# Mutating a nanobody against an RmlC-like cupin

The target is an RmlC-like cupin from the fungal order Pleosporales, possibly one domain of a larger protein. The site combines a short helix, a strand and neighbouring loops.

Target sequence: MARPIVLSARAIQNMPEESFPSTTPGGNVTWRTLLSSPSTPSTALTTGLARCAAQGGQLKCHRHSHPEIYYIVSGQGVVSIKGVERAVGKGDVVFIPGDAVHGVRNDDEGEELVWLYVFAADGFGEVVYQFCGEGAGKARL

The binder is a 113-residue nanobody with this starting sequence: QVQLQESGGGLVQPGGSLRLSCAASGTGVFSPYLGWYRQAPGKERELVASISYGGNTKYAESVEGRFTISRDNVKNTLYLQMNSLKPEDTAMYYCRDFIYDSWGQGTQVTVSS

Predicted starting complex, target first:
């Protein structure tokens, strides 16, 4: 049965990061999957922490059918949704409707951009990324 | 809650090798993120290596290239292959399940001539 979970920030920092395969045009964003089936039992939610490095870290333009929420944990950057760019910073909440094309960019000179992402899905494996542009492909993470 | 049990510690000469194991007992399964920590006398417990469900790893600088963390998700077992051991590696070694914040009891590794 599912049990309550509290993850400390120090424990999260000691987890290895994940990234897109080099053949996927998803950008150089990294993340840590915190709660997702099958690894954590019986979740209706999938969440993790994503990070874009300073000086051009990005999650490139893409879409997926599941809606998504970001909570900006630290740093500043730009979120593009349906072609419209918005500056974001610590404490901001972003809602991305299902199938909306979006991306994230960090042009800050020295500070990384970190956000919590949440999908209304039992597991990250249910979310199929569709990337934009020439040579666009799909990825299941 | 997953109960964790380490094994494989012991006394070894410098330059030797040991393989540590950590088993999850009962009906539990390992979480996505597992790790090995160590604590030498008079020192704080420190991360040695961590691994995700998919096999991505992170190592402390002091052990990179010498230690290899791995997991067998079918057997619910975590491993640490320790090669080229040095006296500085002497410590109590613990496995940890990060999601459930569970620790094993530890297994002693002593590297001495």
């Amino acid at each position: 049965m599912a049990r309550p979970i509290v993850l400390s920030a120090r424990a999260i920092q000691n987890m290895p990061e994940e990234s897109f395969p080099s053949t996927t045009p998803g950008g150089n964003v990294t993340w840590r999957t915190l709660l997702s089936s099958p690894s954590t039992p019986s979740t209706a939610l999938t969440t993790g922490l994503a990070r874009c490095a300073a000086q051009g870290g990005q999650l490139k333009c893409h879409r997926h059918s599941h809606p998504e929420i970001y909570y900006i944990v630290s740093g500043q950057g730009v979120v593009s949704i349906k072609g419209v760019e918005r500056a974001v910073g610590k404490g901001d909440v972003v809602f991305i409707p299902g199938d909306a094309v979006h991306g994230v960019r960090n042009d800050d000179e020295g500070e990384e951009l970190v956000w919590l992402y949440v999908f209304a899905a039992d597991g990250f494996g249910e979310v199929v990324y569709q990337f934009c542009g020439e040579g666009a492909g799909k990825a299941r993470l | 809650q997953v109960q964790l049990q380490e094994s494989g510690g012991g006394l070894v000469q410098p330059g030797g090798s040991l393989r540590l194991s950590c088993a999850a007992s009962g009906t539990g399964v390992f979480s996505p993120y597992l790790g090995w920590y160590r604590q030498a006398p008079g020192k704080e417990r420190e991360l040695v290596a961590s691994i995700s469900y998919g096999g991505n790893t992170k190592y402390a600088e002091s052990v990179e290239g010498r230690f290899t963390i791995s997991r067998d998700n079918v057997k619910n077992t975590l491993y640490l292959q320790m090669n080229s051991l040095k006296p500085e590696d002497t410590a109590m070694y613990y496995c940890r399940d990060f999601i459930y914040d569970s620790w094993g009891q530890g297994t002693q590794v002593t590297v001495s001539s």

Residues are numbered sequentially along each chain, without an antibody numbering scheme. All structures and outcomes here are computed predictions, plausible but untested by experiment.

At the start, the nanobody's CDR1 loop lies against target Met15, Pro16, Glu18, Thr33 and Ser39. CDR2 and the framework gather around target Asn14 and Pro16, while CDR3 covers a largely nonpolar patch including target Ile5, Leu7 and Ala11. Each mutant is made from, and compared with, the best design so far, called the parent.

1. N56G removes a CDR2 side chain that rests on target Pro16 and hydrogen-bonds to the backbone of Glu17. Predicted binding is weaker, and the parent stays. Glycine only grazes those residues, so the lost contacts or a more flexible loop probably outweigh a new contact between binder Ile99 and target Thr40.

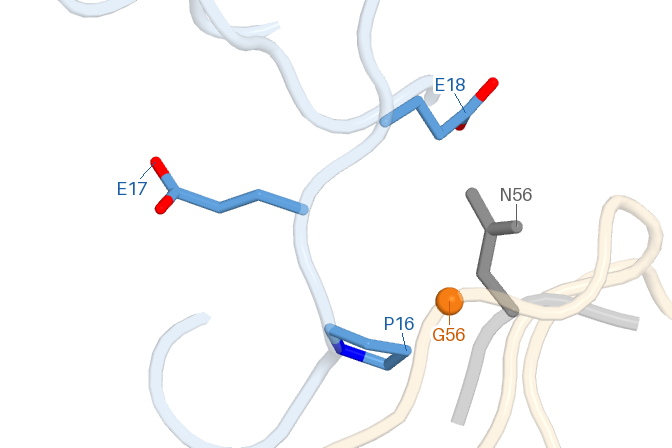
N56G is shown with the old residue in gray, the new one in orange, and target Pro16, Glu17 and Glu18 in blue. Each close-up shows one of several predicted models, with close polar atoms joined by dashes; the description keeps to bonds found in a majority of the models.

2. I51M changes a CDR2 isoleucine that only brushes target Pro16. The mutant is predicted to bind far more weakly and is dropped. It has no reliable modelled position on the target. Since Ile51 offers so little contact, its role may be to support the shape of CDR2.

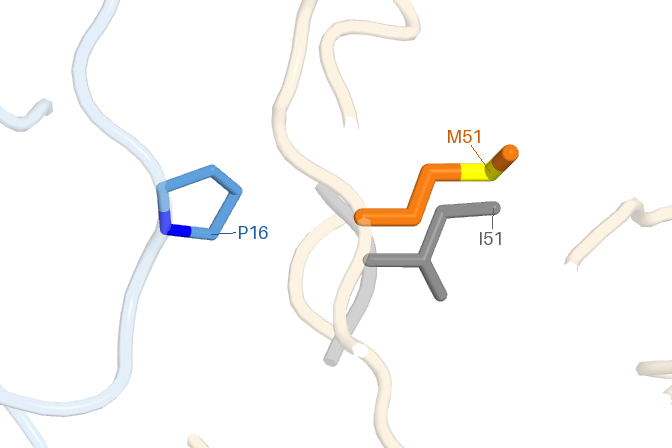
I51M is shown beside target Pro16.

3. S50T adds a methyl group to a CDR2 serine that hydrogen-bonds to the backbone of target Asn14. Predicted binding becomes much weaker, so serine remains. The arrangement of the complex is uncertain, but a branched side chain may lack the room to make the same bond.

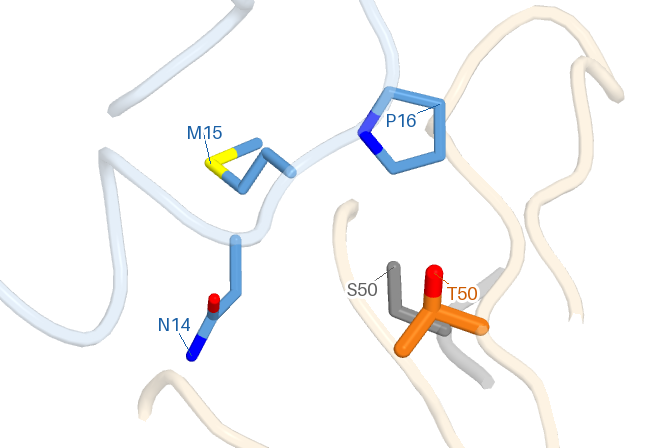
S50T is shown with target Asn14, Met15 and Pro16.

4. I99S puts a small polar residue in CDR3, where isoleucine lies against target Ile5 and Leu7. The result is far weaker predicted binding, and the parent is retained. No dependable binding geometry emerges. Serine probably cannot reproduce the fit of isoleucine against this nonpolar patch.

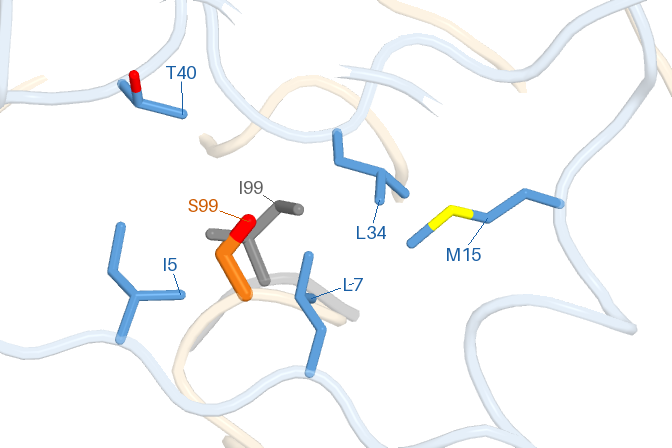
I99S is shown among target Ile5, Leu7, Met15, Leu34 and Thr40.

5. S31F places an aromatic ring in CDR1, at a serine with no lasting target contact. Predicted binding is stronger, and this mutant becomes the parent. Phe31 makes no lasting contact either, but its neighbour Phe30 now settles on target Pro38 and Ser39, while binder Ile99 eases away from target Leu7. The benefit seems indirect, perhaps through a change in how CDR1 sits.

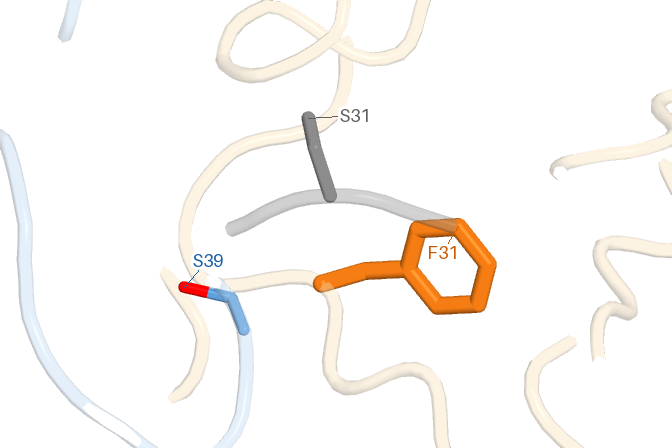
S31F is shown with target Ser39.

6. I99L moves the branch point of the CDR3 isoleucine, which in this parent only skims target Ile5, Leu7 and several nearby residues. Binding is predicted to be much weaker, and isoleucine stays. Leucine nevertheless sits against target Ile5, Leu7, Ser39 and Thr40, so the contacts do not explain the loss. Together with I99S, this suggests that the position depends on isoleucine's particular shape.

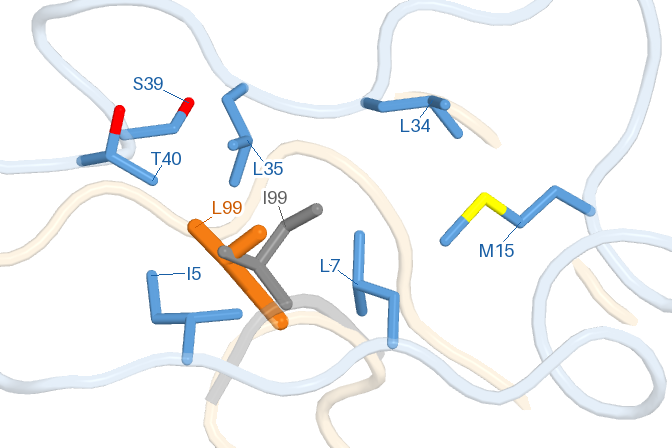
I99L is shown among target Ile5, Leu7, Met15, Leu34, Leu35, Ser39 and Thr40.

7. Y33F removes the hydroxyl from a CDR1 tyrosine that contacts target Met15, Pro16, Arg32 and Thr33 and hydrogen-bonds to Glu18 and the Thr33 backbone. Predicted binding is far weaker, so the mutation is discarded. The mutant cannot be placed on the target with confidence. Because the ring is preserved, the missing hydrogen bonds are the likely cause.

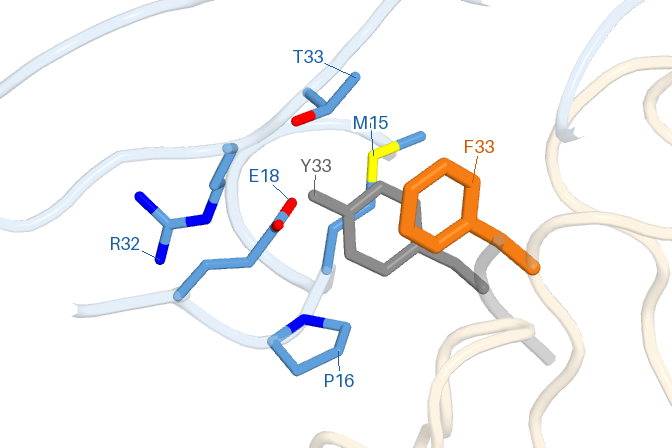
Y33F is shown with target Met15, Pro16, Glu18, Arg32 and Thr33.

8. I51L exchanges the CDR2 isoleucine that lightly touches target Pro16 for its isomer. This gives much weaker predicted binding and leaves the parent in place. The model finds no convincing complex. Both leucine and methionine lack isoleucine's branch next to the backbone, which may help hold this segment in shape.

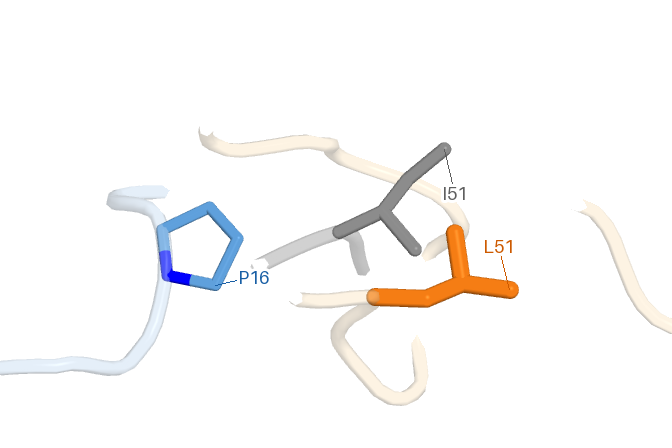
I51L is shown beside target Pro16.

9. F30L and Y100F are made together. In CDR1, Phe30 lies on target Pro38 and Ser39; in CDR3, Tyr100 contacts target Arg3, Ile5 and Ser39 and hydrogen-bonds to the Ser39 backbone. Predicted binding is essentially unchanged, and neither mutation is kept. Both new residues lose target Ser39 but retain their other partners, and binder Asn56 gains contact with target Pro16. The Tyr100 hydroxyl appears dispensable, although one mutation could be offsetting the other.

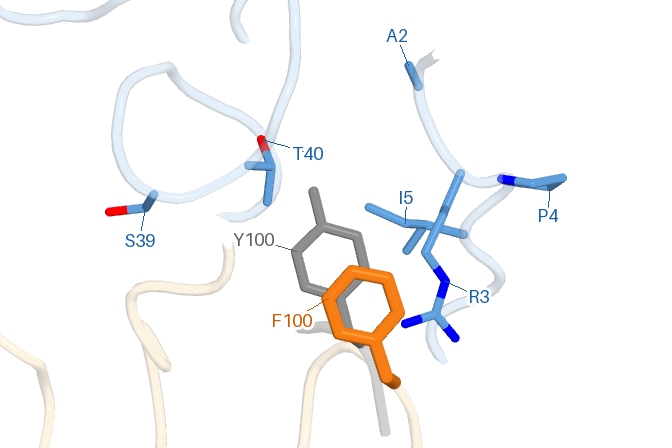
Y100F is shown with target Ala2, Arg3, Pro4, Ile5, Ser39 and Thr40.

10. Y100S removes the CDR3 ring that meets target Arg3, Ile5 and Ser39. The mutant has weaker predicted binding and is set aside. Ser100 makes only a backbone hydrogen bond to target Arg3, and binder Phe98 loses contact with target Ala11. Comparison with the previous mutant suggests that the ring supplies most of this position's value.

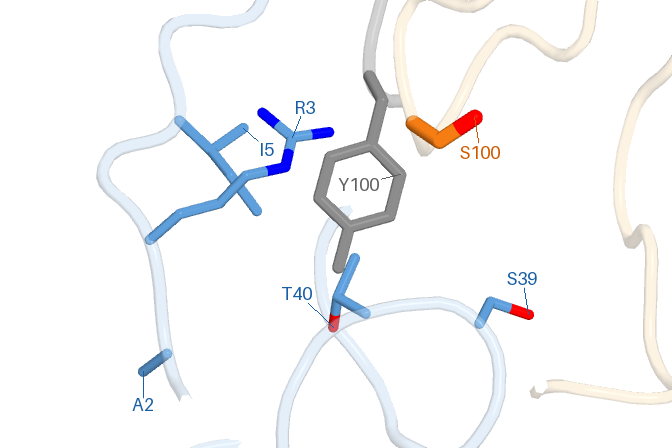
Y100S is shown with target Ala2, Arg3, Ile5, Ser39 and Thr40.

11. P32L replaces a CDR1 proline that rests against target Ser39. Predicted binding grows stronger, and the mutation joins S31F in the parent. Leucine keeps that contact and also reaches target Thr33. A longer side chain, or release of proline's backbone constraint, may let the loop engage more of the surface.

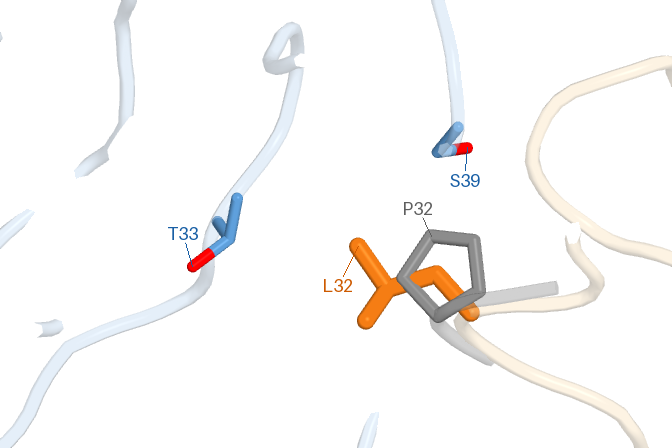
P32L is shown with target Thr33 and Ser39.

12. F31S restores the original serine in CDR1, where Phe31 still has no persistent target contact. The reversion makes predicted binding weaker, so Phe31 is retained. Ser31 just grazes target Ser39, and binder Phe30 loses its hold on target Pro38 and Ser39. Binder Leu32 gains a backbone hydrogen bond to target Ser39, and binder Tyr33 a contact with target Arg32, but these apparently do not compensate. This supports the idea that Phe31 helps position Phe30.

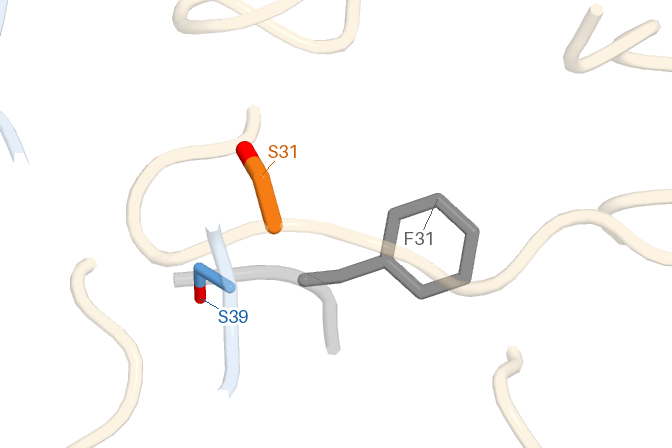
F31S is shown with target Ser39.

13. V29T in CDR1 and G54R in CDR2 alter residues that have no stable contact with the target. Together they give stronger predicted binding, and both pass into the parent. Thr29 still makes no stable contact, whereas Arg54 hydrogen-bonds to the backbone of target Leu141, the last residue of the chain. Binder Asn56 also gains contact with target Pro16. Arginine's long reach is a plausible explanation, but neither mutation is tested alone.

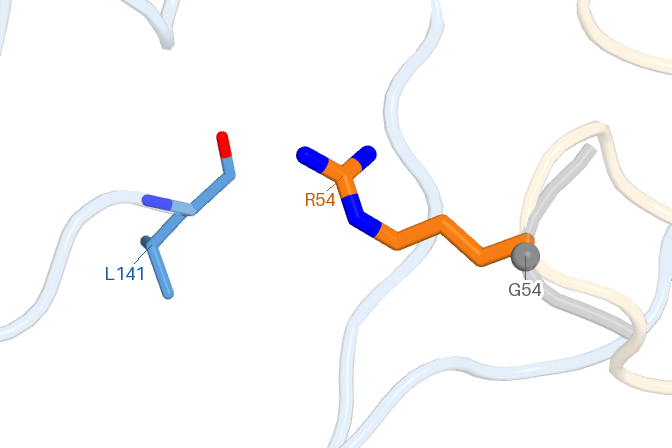
G54R is shown with target Leu141.

14. Y33F is repeated in the new parent, where Tyr33 lies on target Met15, Pro16 and Thr33 and bonds to Glu18 and the Thr33 backbone. Once again predicted binding is far weaker, and tyrosine stays. Phenylalanine keeps the ring contacts but loses the hydrogen bonds, which points to the hydroxyl as the critical group. Other contacts shift too, and binder Tyr100 loses its bond to target Ser39.

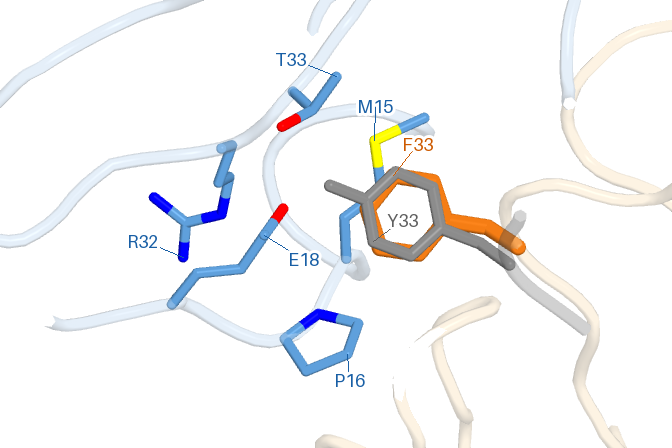
Y33F is shown among target Met15, Pro16, Glu18, Arg32 and Thr33.

15. Y33G removes that whole CDR1 side chain, including the ring that covers target Met15 and Pro16. Much weaker predicted binding follows, and the parent is unchanged. Glycine makes no sustained contact. Binder Arg54 now forms a salt bridge with target Glu18 and a hydrogen bond with target Thr33, but these seem a poor substitute for tyrosine's combined packing and bonding.

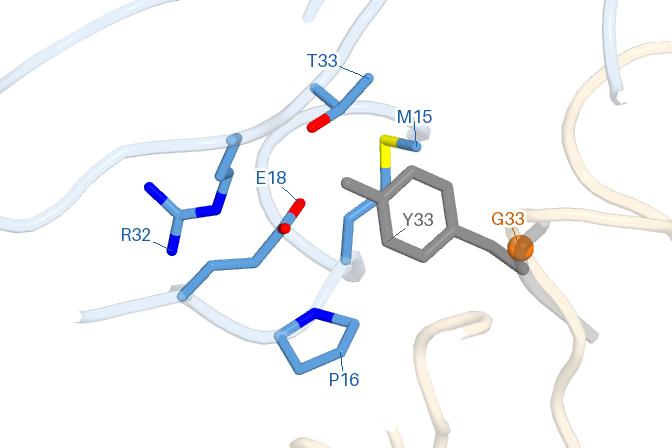
Y33G is shown with target Met15, Pro16, Glu18, Arg32 and Thr33.

16. Y33Q and I51G replace the CDR1 tyrosine bonded to target Glu18 and Thr33 and the CDR2 isoleucine that brushes target Pro16. The double mutant is predicted to bind far more weakly and is not kept. Gln33 contacts only target Met15, without the tyrosine's hydrogen bonds, while Gly51 still skims target Pro16. CDR1 gains contacts with target Pro38, Thr40 and Pro41, but binder Leu32 and Ile99 lose packing. Either mutation could be responsible, since both positions are sensitive on their own.

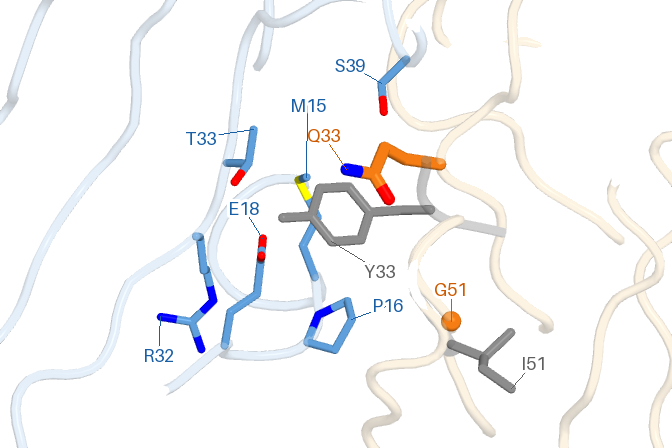
Y33Q and I51G are shown with target Met15, Pro16, Glu18, Arg32, Thr33 and Ser39.

17. L32Y enlarges the CDR1 leucine that lies against target Thr33 and Ser39. Predicted binding stays about the same, so leucine is retained. Tyrosine instead rests on target Glu18 and hydrogen-bonds to it, apparently trading one set of contacts for another of similar worth.

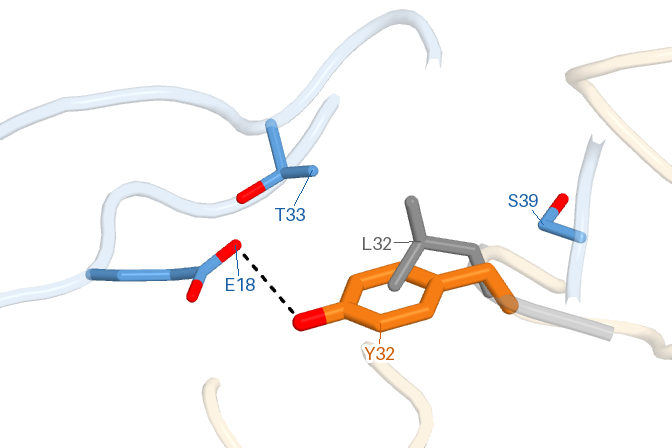
L32Y is shown with target Glu18, Thr33 and Ser39.

The best design is mutant 13, which carries V29T, S31F, P32L and G54R. Its predicted binding is far stronger than that of the starting nanobody, and its interface is modelled with confidence.

Final sequence: QVQLQESGGGLVQPGGSLRLSCAASGTGTFFLYLGWYRQAPGKERELVASISYRGNTKYAESVEGRFTISRDNVKNTLYLQMNSLKPEDTAMYYCRDFIYDSWGQGTQVTVSS

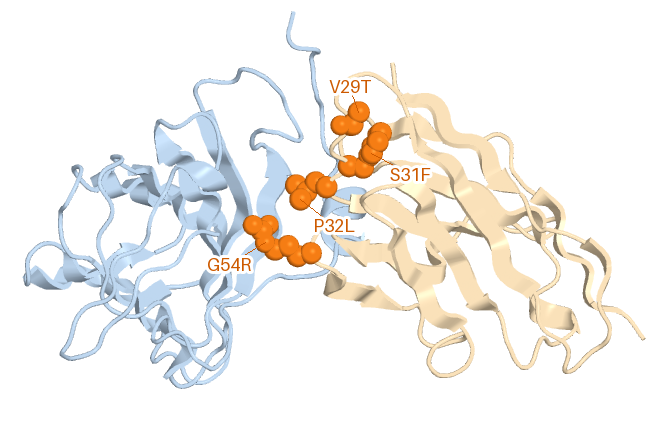
The final complex is shown with the target in pale blue, the binder in pale orange and the side chains that differ from the start as orange spheres.

Against this target, the predictions favor a binder anchored by Tyr33, with its ring on target Met15 and Pro16 and its hydroxyl bonded to target Glu18 and the Thr33 backbone. Binder Tyr37, Leu47, Ser50, Lys58 and Phe98 surround target Asn14, although only Ser50 is tested. In CDR3, the preference is for isoleucine at 99 and an aromatic ring at 100, facing target Leu7, Ile5 and Arg3.

In CDR1, the predictions favor a nonpolar residue at 30 against target Pro38, phenylalanine at 31, and leucine or tyrosine over proline at 32. In CDR2 they favor Ser50, Ile51 and Asn56, with Arg54 supported only in combination with binder Thr29. The changes to avoid are trimming the side chains at binder positions 56 and 100 and, above all, substituting positions 33, 50, 51 or 99, where even a close chemical relative makes predicted binding far weaker.